Designing a small binder for a WYL domain

The surface this binder covers is mostly a set of beta strands, with an adjoining loop and a short helical turn, and it mixes oily side chains with polar and charged ones. It belongs to a WYL domain-containing protein from Bacillaceae. The binder is a helical miniprotein of 92 residues.

Target sequence: MVGLLNKSLYEKEKIMIYYIDSDGKVSQRIIRVVGIDEEKVLAYCYYRKQVRSFKLENILSCGQIKRSVGA

Starting binder sequence: MYESFDFEEFLRRLRRVIKKKGKSSEPLSVVIKFLDKAKKYGFNKKNADEVLKIAKKEIEKYAKKHGLSADKLLNLFMTIFFFYRNTVLSSQ

Folding the sequences together gives this model.
Amino acid sequence: MVGLLNKSLYEKEKIMIYYIDSDGKVSQRIIRVVGIDEEKVLAYCYYRKQVRSFKLENILSCGQIKRSVGA
Amino acid sequence: MYESFDFEEFLRRLRRVIKKKGKSSEPLSVVIKFLDKAKKYGFNKKNADEVLKIAKKEIEKYAKKHGLSADKLLNLFMTIFFFYRNTVLSSQ
Repeated sequence: MVGLLNKSLYEKEKIMIYYIDSDGKVSQRIIRVVGIDEEKVLAYCYYRKQVRSFKLENILSCGQIKRSVGA
Repeated sequence: MYESFDFEEFLRRLRRVIKKKGKSSEPLSVVIKFLDKAKKYGFNKKNADEVLKIAKKEIEKYAKKHGLSADKLLNLFMTIFFFYRNTVLSSQ
């Protein structure tokens, strides 16, 4: 998990996370990480089109988005 | 090296969050049992809709038996089912 978050930060790539909010609702989010500390991730959220803070403990999983063609 | 979605880590983190919110982890354990049963019967991307139908009926029965909200159990199951289908089954 942390490896992909760092990769998103340094390579400026989109990743997908499963995140649980304060209401207990789990959702799939596409983000690009802009900052990481011990407790939270600051990331651009593509659905909300704004930078948001995500608690690390509430990120249930992360993974690479399917690579598009080319390269 | 690429990291991919880790289903066991997903479940561990979900359980931790549920406990931290002061909620019972029994619903999660039940949902995991339903998923494990499906894996034993050959759960795959082709039969996922049928497995979902069967699981919904079993979840409703369990909720009634234990005085739990069927909606809450089903929402939890759908979350885990969706994750599993989109990560584990998509890699098959």

Every structure and outcome here is a computed prediction, and none rests on a binding measurement. Each design is made from, and compared with, the best one so far, called the incumbent. Edited positions always belong to the binder.

What is the expected affinity change for K to Y at position 20, where the lysine in helix 1 forms a salt bridge with target E57? A decrease, so the starting design stays. The variant cannot be placed on the target with confidence. Tyrosine has no positive charge to offer the glutamate, which probably explains the loss.

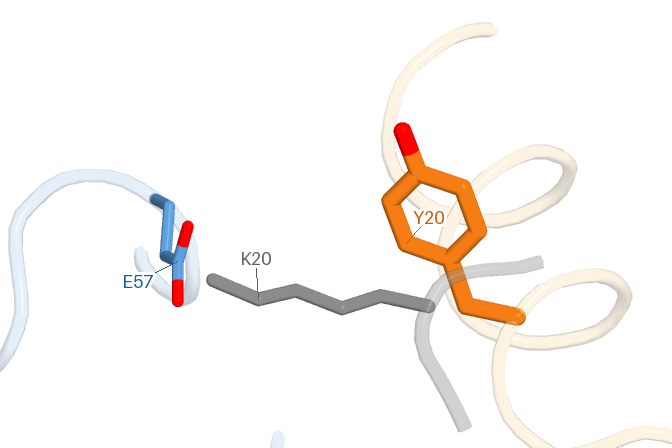
K to Y at position 20 beside target E57, with the old side chain gray, the new one orange and target residues blue. Only one of the repeated predictions is pictured each time, with dashes for its possible hydrogen bonds; the text counts only contacts that most of the models share.

Four edits come together: M to H at position 1, E to Y at 3, K to R at 21 and F to A at 83. Binder M1 has no steady contact and E3 only grazes the target, while K21 hydrogen-bonds to the backbone of target D21 and S22, and F83 rests on target Y18 and S61. What is the predicted consequence for target engagement? Probably stronger engagement, and this becomes the incumbent. H1 and Y3 form backbone hydrogen bonds with target K66 and Q64, respectively. R21 keeps the bond to target D21 and adds one to N58, and A83 still touches target Y18. The new bonds may help, but no single edit can be credited.

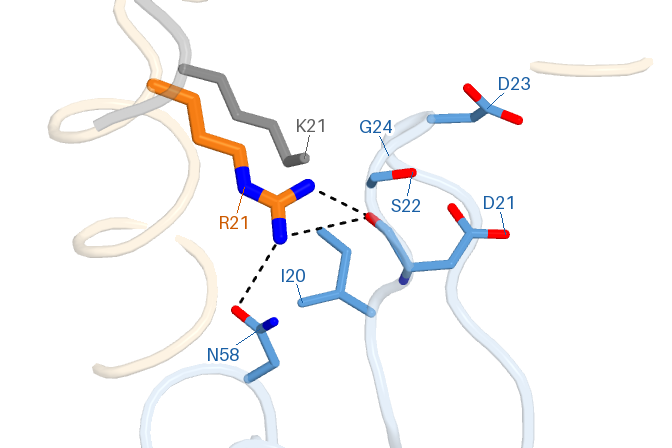
K to R at position 21, near target D21, S22 and N58.

Suppose D becomes Q at position 6, a loop site that just brushes target S61. What happens to predicted binding? It decreases, and the edit is dropped. Q6 makes no steady contact, and so small a change at the interface explains little. Aspartate often stabilizes the start of a helix, and might do so here.

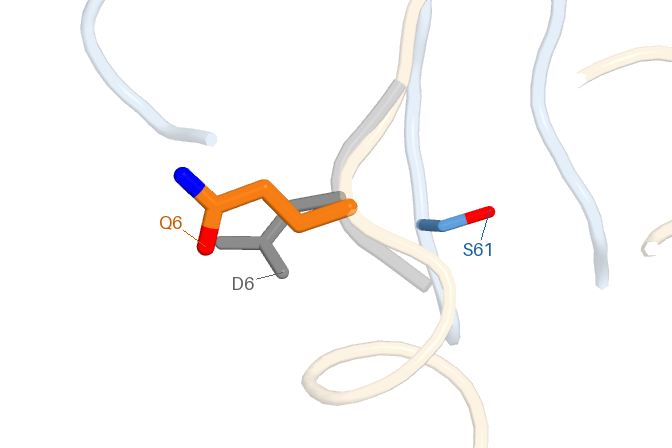
D to Q at position 6, near target S61.

R13 in helix 1 lies against target M1 and L60. Can R to L at position 13 be made without losing predicted binding? No, binding likely drops sharply, and the arginine stays. No reliable bound structure emerges. Leucine might seem a good match for these oily partners, but it may lack the reach or the polar tip that this site needs.

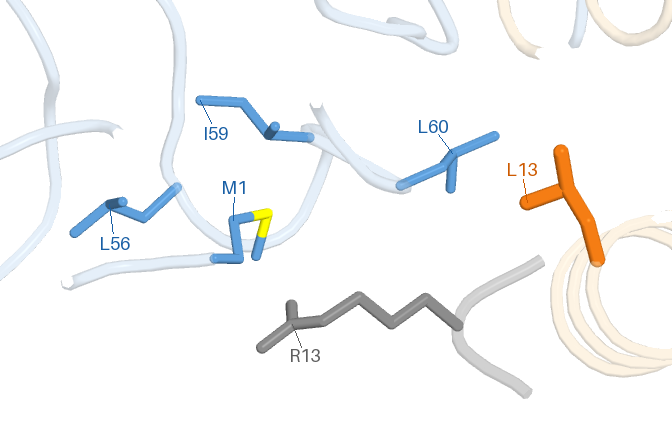
R to L at position 13, laid onto the earlier design's pose, with target M1, L56 and L60.

Up, down or flat: how does L to I at position 35, a helix 2 site with no steady target contact, affect predicted binding? Up, giving a new incumbent. I35 has no steady contact either, yet elsewhere binder H1 gains contact with target I65, and binder Y2 a backbone hydrogen bond with target K66. Binder F10 loses touch with target V26. Altered packing within the binder may be responsible, though the contacts do not show how.

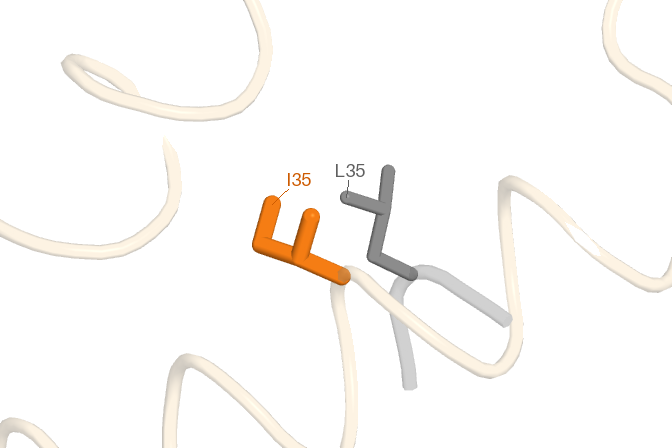
L to I at position 35, with the old binder laid onto the new pose and no target residue close enough to draw.

What affinity change is expected from F to V at position 10, whose ring in helix 1 sits against target Y18, L60 and S61? A large decrease, so F10 stays. Valine still touches target L60 and S61 but no longer Y18, and the binder's first two residues lose contacts with target I65 and K66. The smaller side chain probably leaves this hydrophobic patch underfilled.

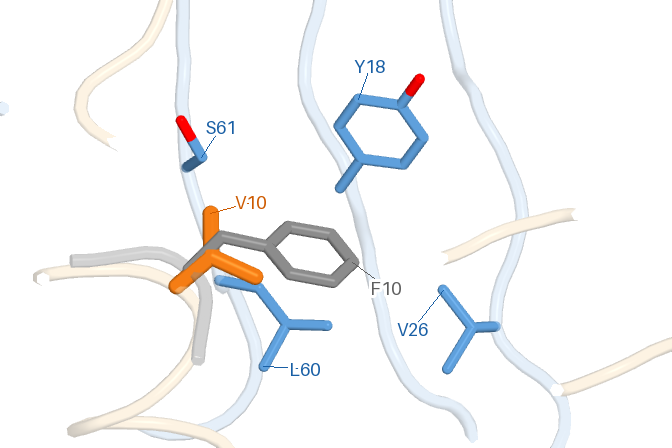
F to V at position 10, among target Y18, V26, L60 and S61.

In the incumbent, Y3 lies on target M16, Q28, I30 and I65, and F10 on target Y18, L60 and S61. What is predicted for engagement if Y to S at position 3 accompanies F to V at position 10? Probably much weaker engagement, and neither edit is kept. The model finds no convincing placement for the binder. Both edits remove a ring, but the valine is very costly by itself, so the serine's share is unknown.

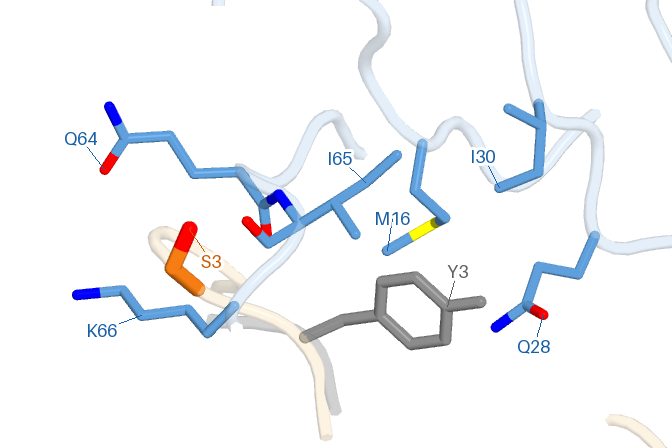
Y to S at position 3, laid onto the earlier design's pose, with target M16, Q28, I30 and I65.

V17 in helix 1 touches target I20. With V to D at position 17, what happens to predicted binding? It falls steeply, and the incumbent stands. The variant has no dependable bound arrangement. A likely reason is that aspartate must shed water to sit against an isoleucine, which offers its charge nothing in return.

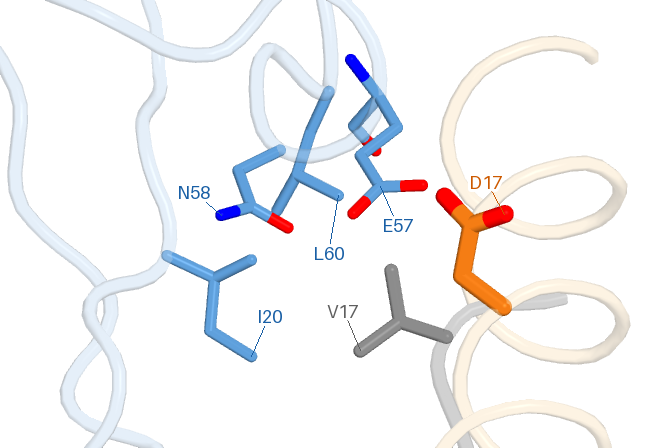
V to D at position 17, laid onto the earlier design's pose, with target I20, E57, N58 and L60.

Can H to D at position 1, where the histidine touches target I65, be made without sacrificing predicted binding? Yes, binding should hold about steady, though the incumbent is not displaced. D1 keeps that contact and adds one with target R67. The opposite charges bring no evident benefit, perhaps because a chain end is mobile and exposed to water.

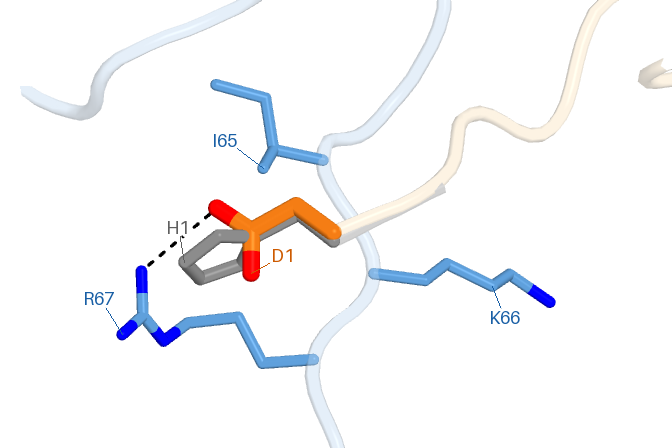
H to D at position 1, near target I65, K66 and R67.

Is predicted binding up, down or flat when H to Q at position 1 replaces that same histidine against target I65? Flat, and H1 remains. Glutamine also touches target I65. Histidine, aspartate and glutamine fare alike, which suggests that this contact asks little of the side chain.

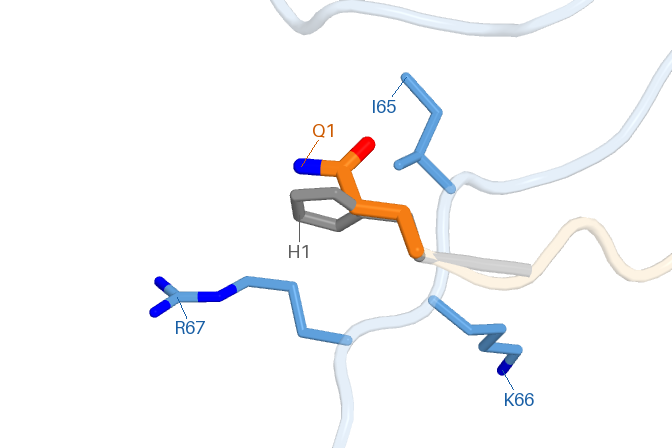
H to Q at position 1, near target I65, K66 and R67.

What is the expected affinity change for L to N at position 76, where the leucine in helix 4 rests on target V26? An increase, and the design takes over as incumbent. N76 still touches target V26 and now hydrogen-bonds to the backbone of target G24 and V26. Binder T79 gains contact with target Y18 and binder I80 with target V26, while binder L28 leaves target I20. An amide can satisfy exposed backbone groups along a strand, as leucine cannot, and that probably accounts for the gain.

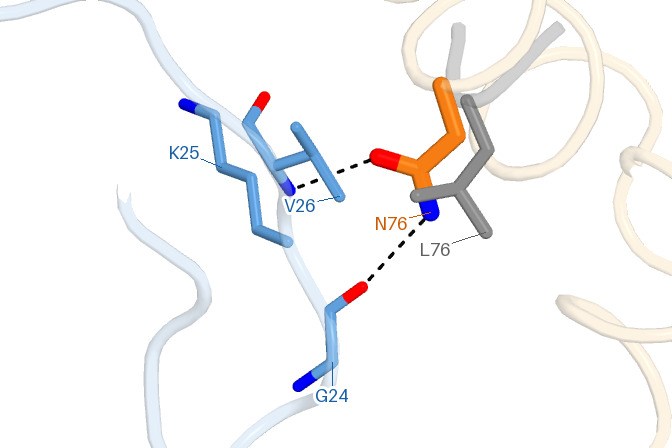
L to N at position 76, beside target G24, K25 and V26.

L14 in helix 1 contacts target L60. What consequence does L to W at position 14 have for predicted engagement? Probably far weaker engagement, so the leucine is retained. Tryptophan touches both L60 and V26 of the target, and new hydrogen bonds appear elsewhere, but binder T79 and I80 lose their hold on V26. The bulky ring seems to displace helix 4, so the added contacts may come at the cost of fit.

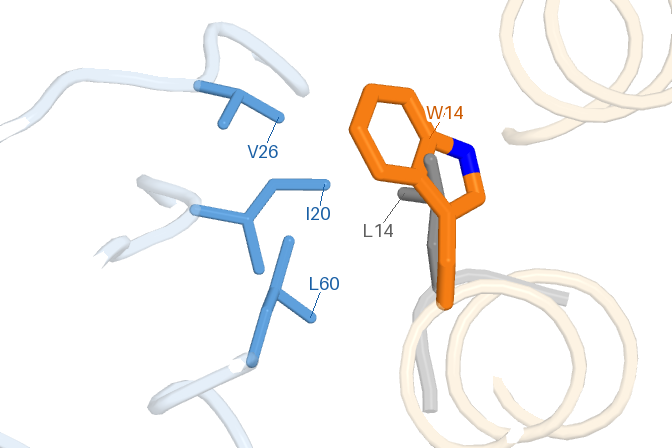
L to W at position 14, among target I20, V26 and L60.

Suppose R to W at position 13 replaces the arginine lying on target M1 and L60. What happens to predicted binding? It decreases greatly, and the edit is set aside. W13 keeps target L60 but loses M1, and binder H1 and Y3 lose contact with target K66 and I65, respectively. Since leucine also fares badly, the site appears to want arginine's flexible length or charge more than hydrophobic bulk.

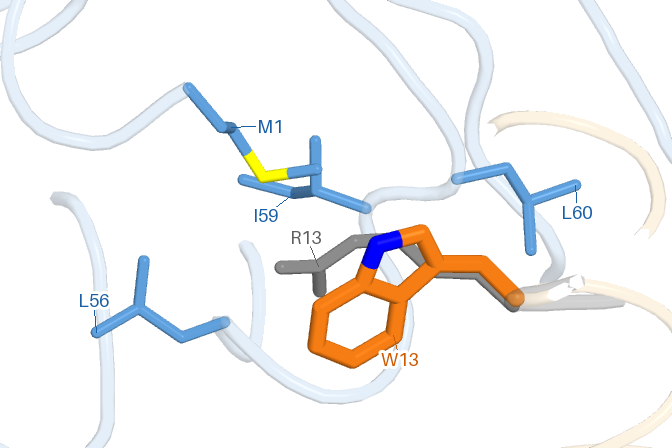
R to W at position 13, with target M1, L56, I59 and L60.

Can F to I at position 5, a loop residue resting on target M16 and Y18, be introduced without a predicted loss of binding? Yes, binding should stay about level, which leaves the incumbent in place. I5 keeps target Y18 and trades M16 for S61, while binder S4 loses a backbone hydrogen bond with target Q64. A smaller hydrophobic side chain apparently serves as well as a ring here.

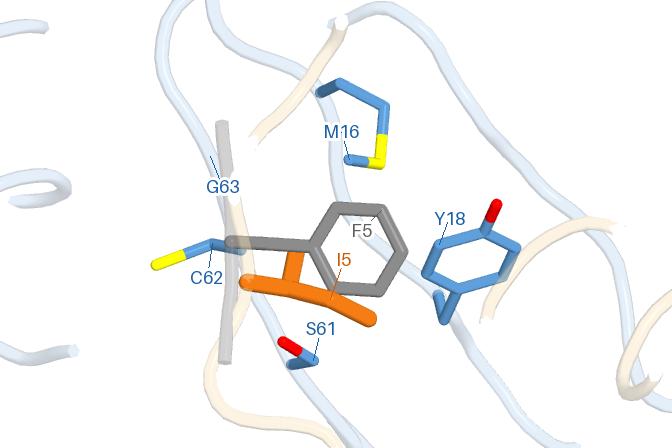
F to I at position 5, with target M16, Y18 and S61.

Consider H to F at position 1, Y to F at 2, R to Q at 13 and R to N at 21. H1 touches target I65, K66 and R67, and Y2 touches target S68 and pairs backbones with K66. R13 lies on target M1 and L60, and R21 hydrogen-bonds to target D21 and N58. Does predicted binding go up, down or stay flat? Down by a wide margin, and all four are discarded. F1 touches only target R67, F2 keeps its backbone bond, Q13 loses target M1, and N21 has no steady contact. The other results at position 13 make that edit a suspect, as do the lost bonds at 21, but the effects cannot be separated.

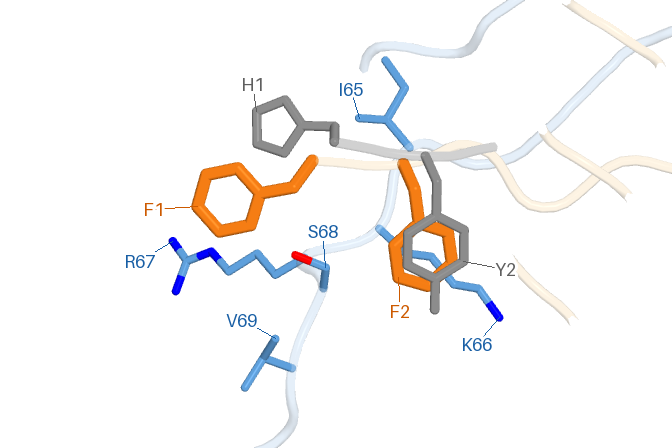
H to F at position 1 and Y to F at position 2, along target I65 to V69.

Binder F5 rests on target M16 and Y18, while binder L28 in helix 2 only skims target I20, G24 and V26. What affinity change is expected from F to M at position 5 with L to F at position 28? A decrease, so neither is carried forward. M5 keeps only target Y18. F28 settles against all three of its target neighbors, but binder I80 loses target V26, and contacts near the binder's N-terminus also go. The new ring may crowd helix 4, although either edit could be responsible.

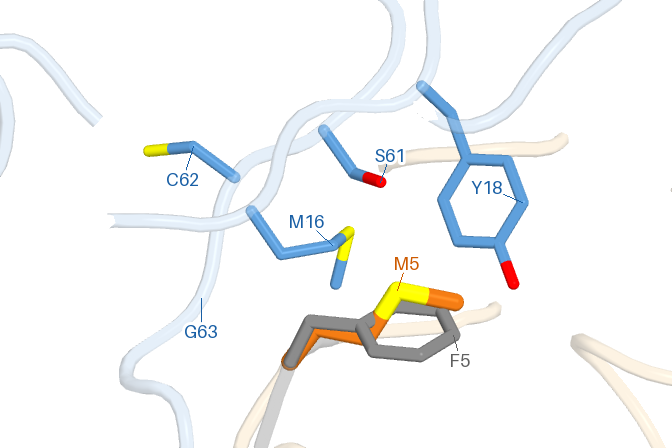
F to M at position 5, with target M16, Y18 and S61.

What is the predicted effect on engagement of F to K at position 10, replacing the ring on target Y18, L60 and S61? Probably much weaker engagement, and the incumbent is unchanged. The binder cannot be positioned with confidence. Lysine brings a charge to a largely oily patch and, like valine, lacks the broad face that seems to be needed there.

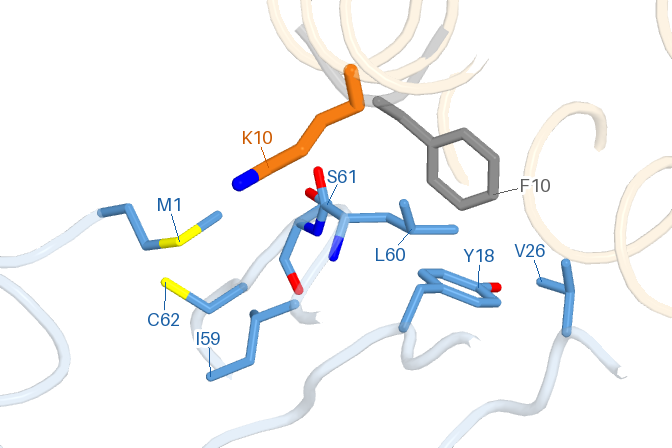
F to K at position 10, laid onto the earlier design's pose, with target Y18, V26, L60 and S61.

Suppose F to I at position 5, replacing the ring on target M16 and Y18, is paired with P to H at position 27, a helix 2 site without steady contact. What happens to predicted binding? It increases, and both edits enter the incumbent. I5 touches target Y18, H27 lies against target G24 and hydrogen-bonds to its backbone, and binder L28 regains target I20. Because the isoleucine alone changes little, the histidine probably supplies the gain, offering a hydrogen-bonding group that proline lacks.

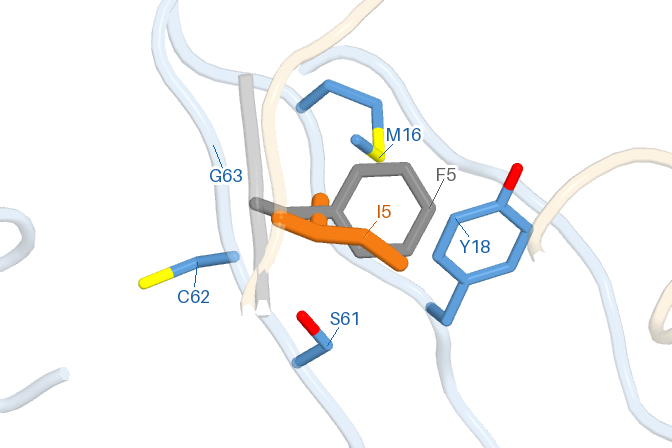
F to I at position 5, with target M16, Y18 and S61.

V17 touches target I20, and binder I32 in helix 2 has no steady target contact. Can V to I at position 17 and I to L at position 32 be made together without losing predicted binding? No, binding likely drops, and the incumbent stays. I17 still touches target I20, L32 still has no steady partner, and binder L28 gains contact with target G24. These contacts do not explain the drop, and neither edit can be singled out.

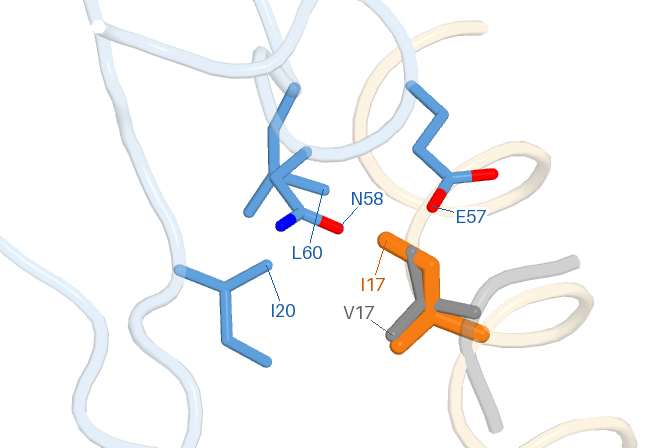
V to I at position 17, with target I20, E57, N58 and L60.

The best design overall is the one that adds I5 and H27, and it also carries H1, Y3, R21, I35, N76 and A83. It is predicted to bind far better than the start, with a confidently modelled interface.

Final binder sequence: HYYSIDFEEFLRRLRRVIKKRGKSSEHLSVVIKFIDKAKKYGFNKKNADEVLKIAKKEIEKYAKKHGLSADKLLNNFMTIFFAYRNTVLSSQ

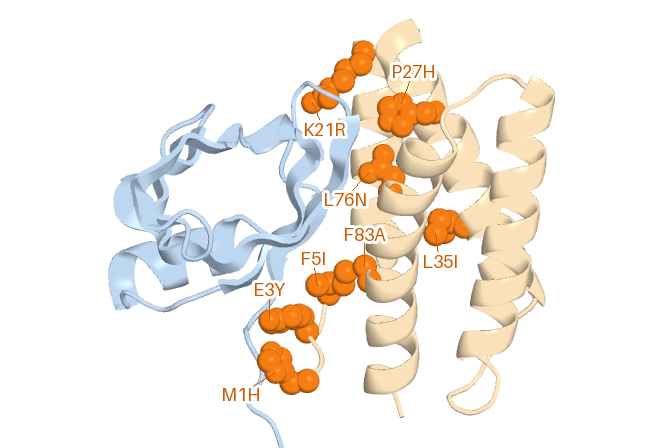
The final complex, with the target pale blue, the binder pale orange and side chains that differ from the start as orange spheres.

The predictions favor a closely fitted hydrophobic center on target Y18, I20 and L60, supplied by a phenylalanine ring at binder position 10, leucine at 14 and valine at 17. Beside it they favor arginine at 13, lying on target M1 and L60, and lysine at 20, paired with target E57. Binder R21 bonds to target D21 and N58, and binder Y3 covers target M16 and Q28, though neither is tested alone.

Along the target backbone at G24 and V26, the predictions favor hydrogen-bonding side chains: asparagine at binder position 76 and probably histidine at 27. Isoleucine is preferred to leucine at 35, away from the interface. Position 5 accepts phenylalanine or isoleucine, and position 1 tolerates several polar residues. The changes to avoid are a small or charged residue at 10, a negative charge at 17, a bulky ring at 14, and hydrophobic or aromatic replacements for the basic residues at 13 and 20.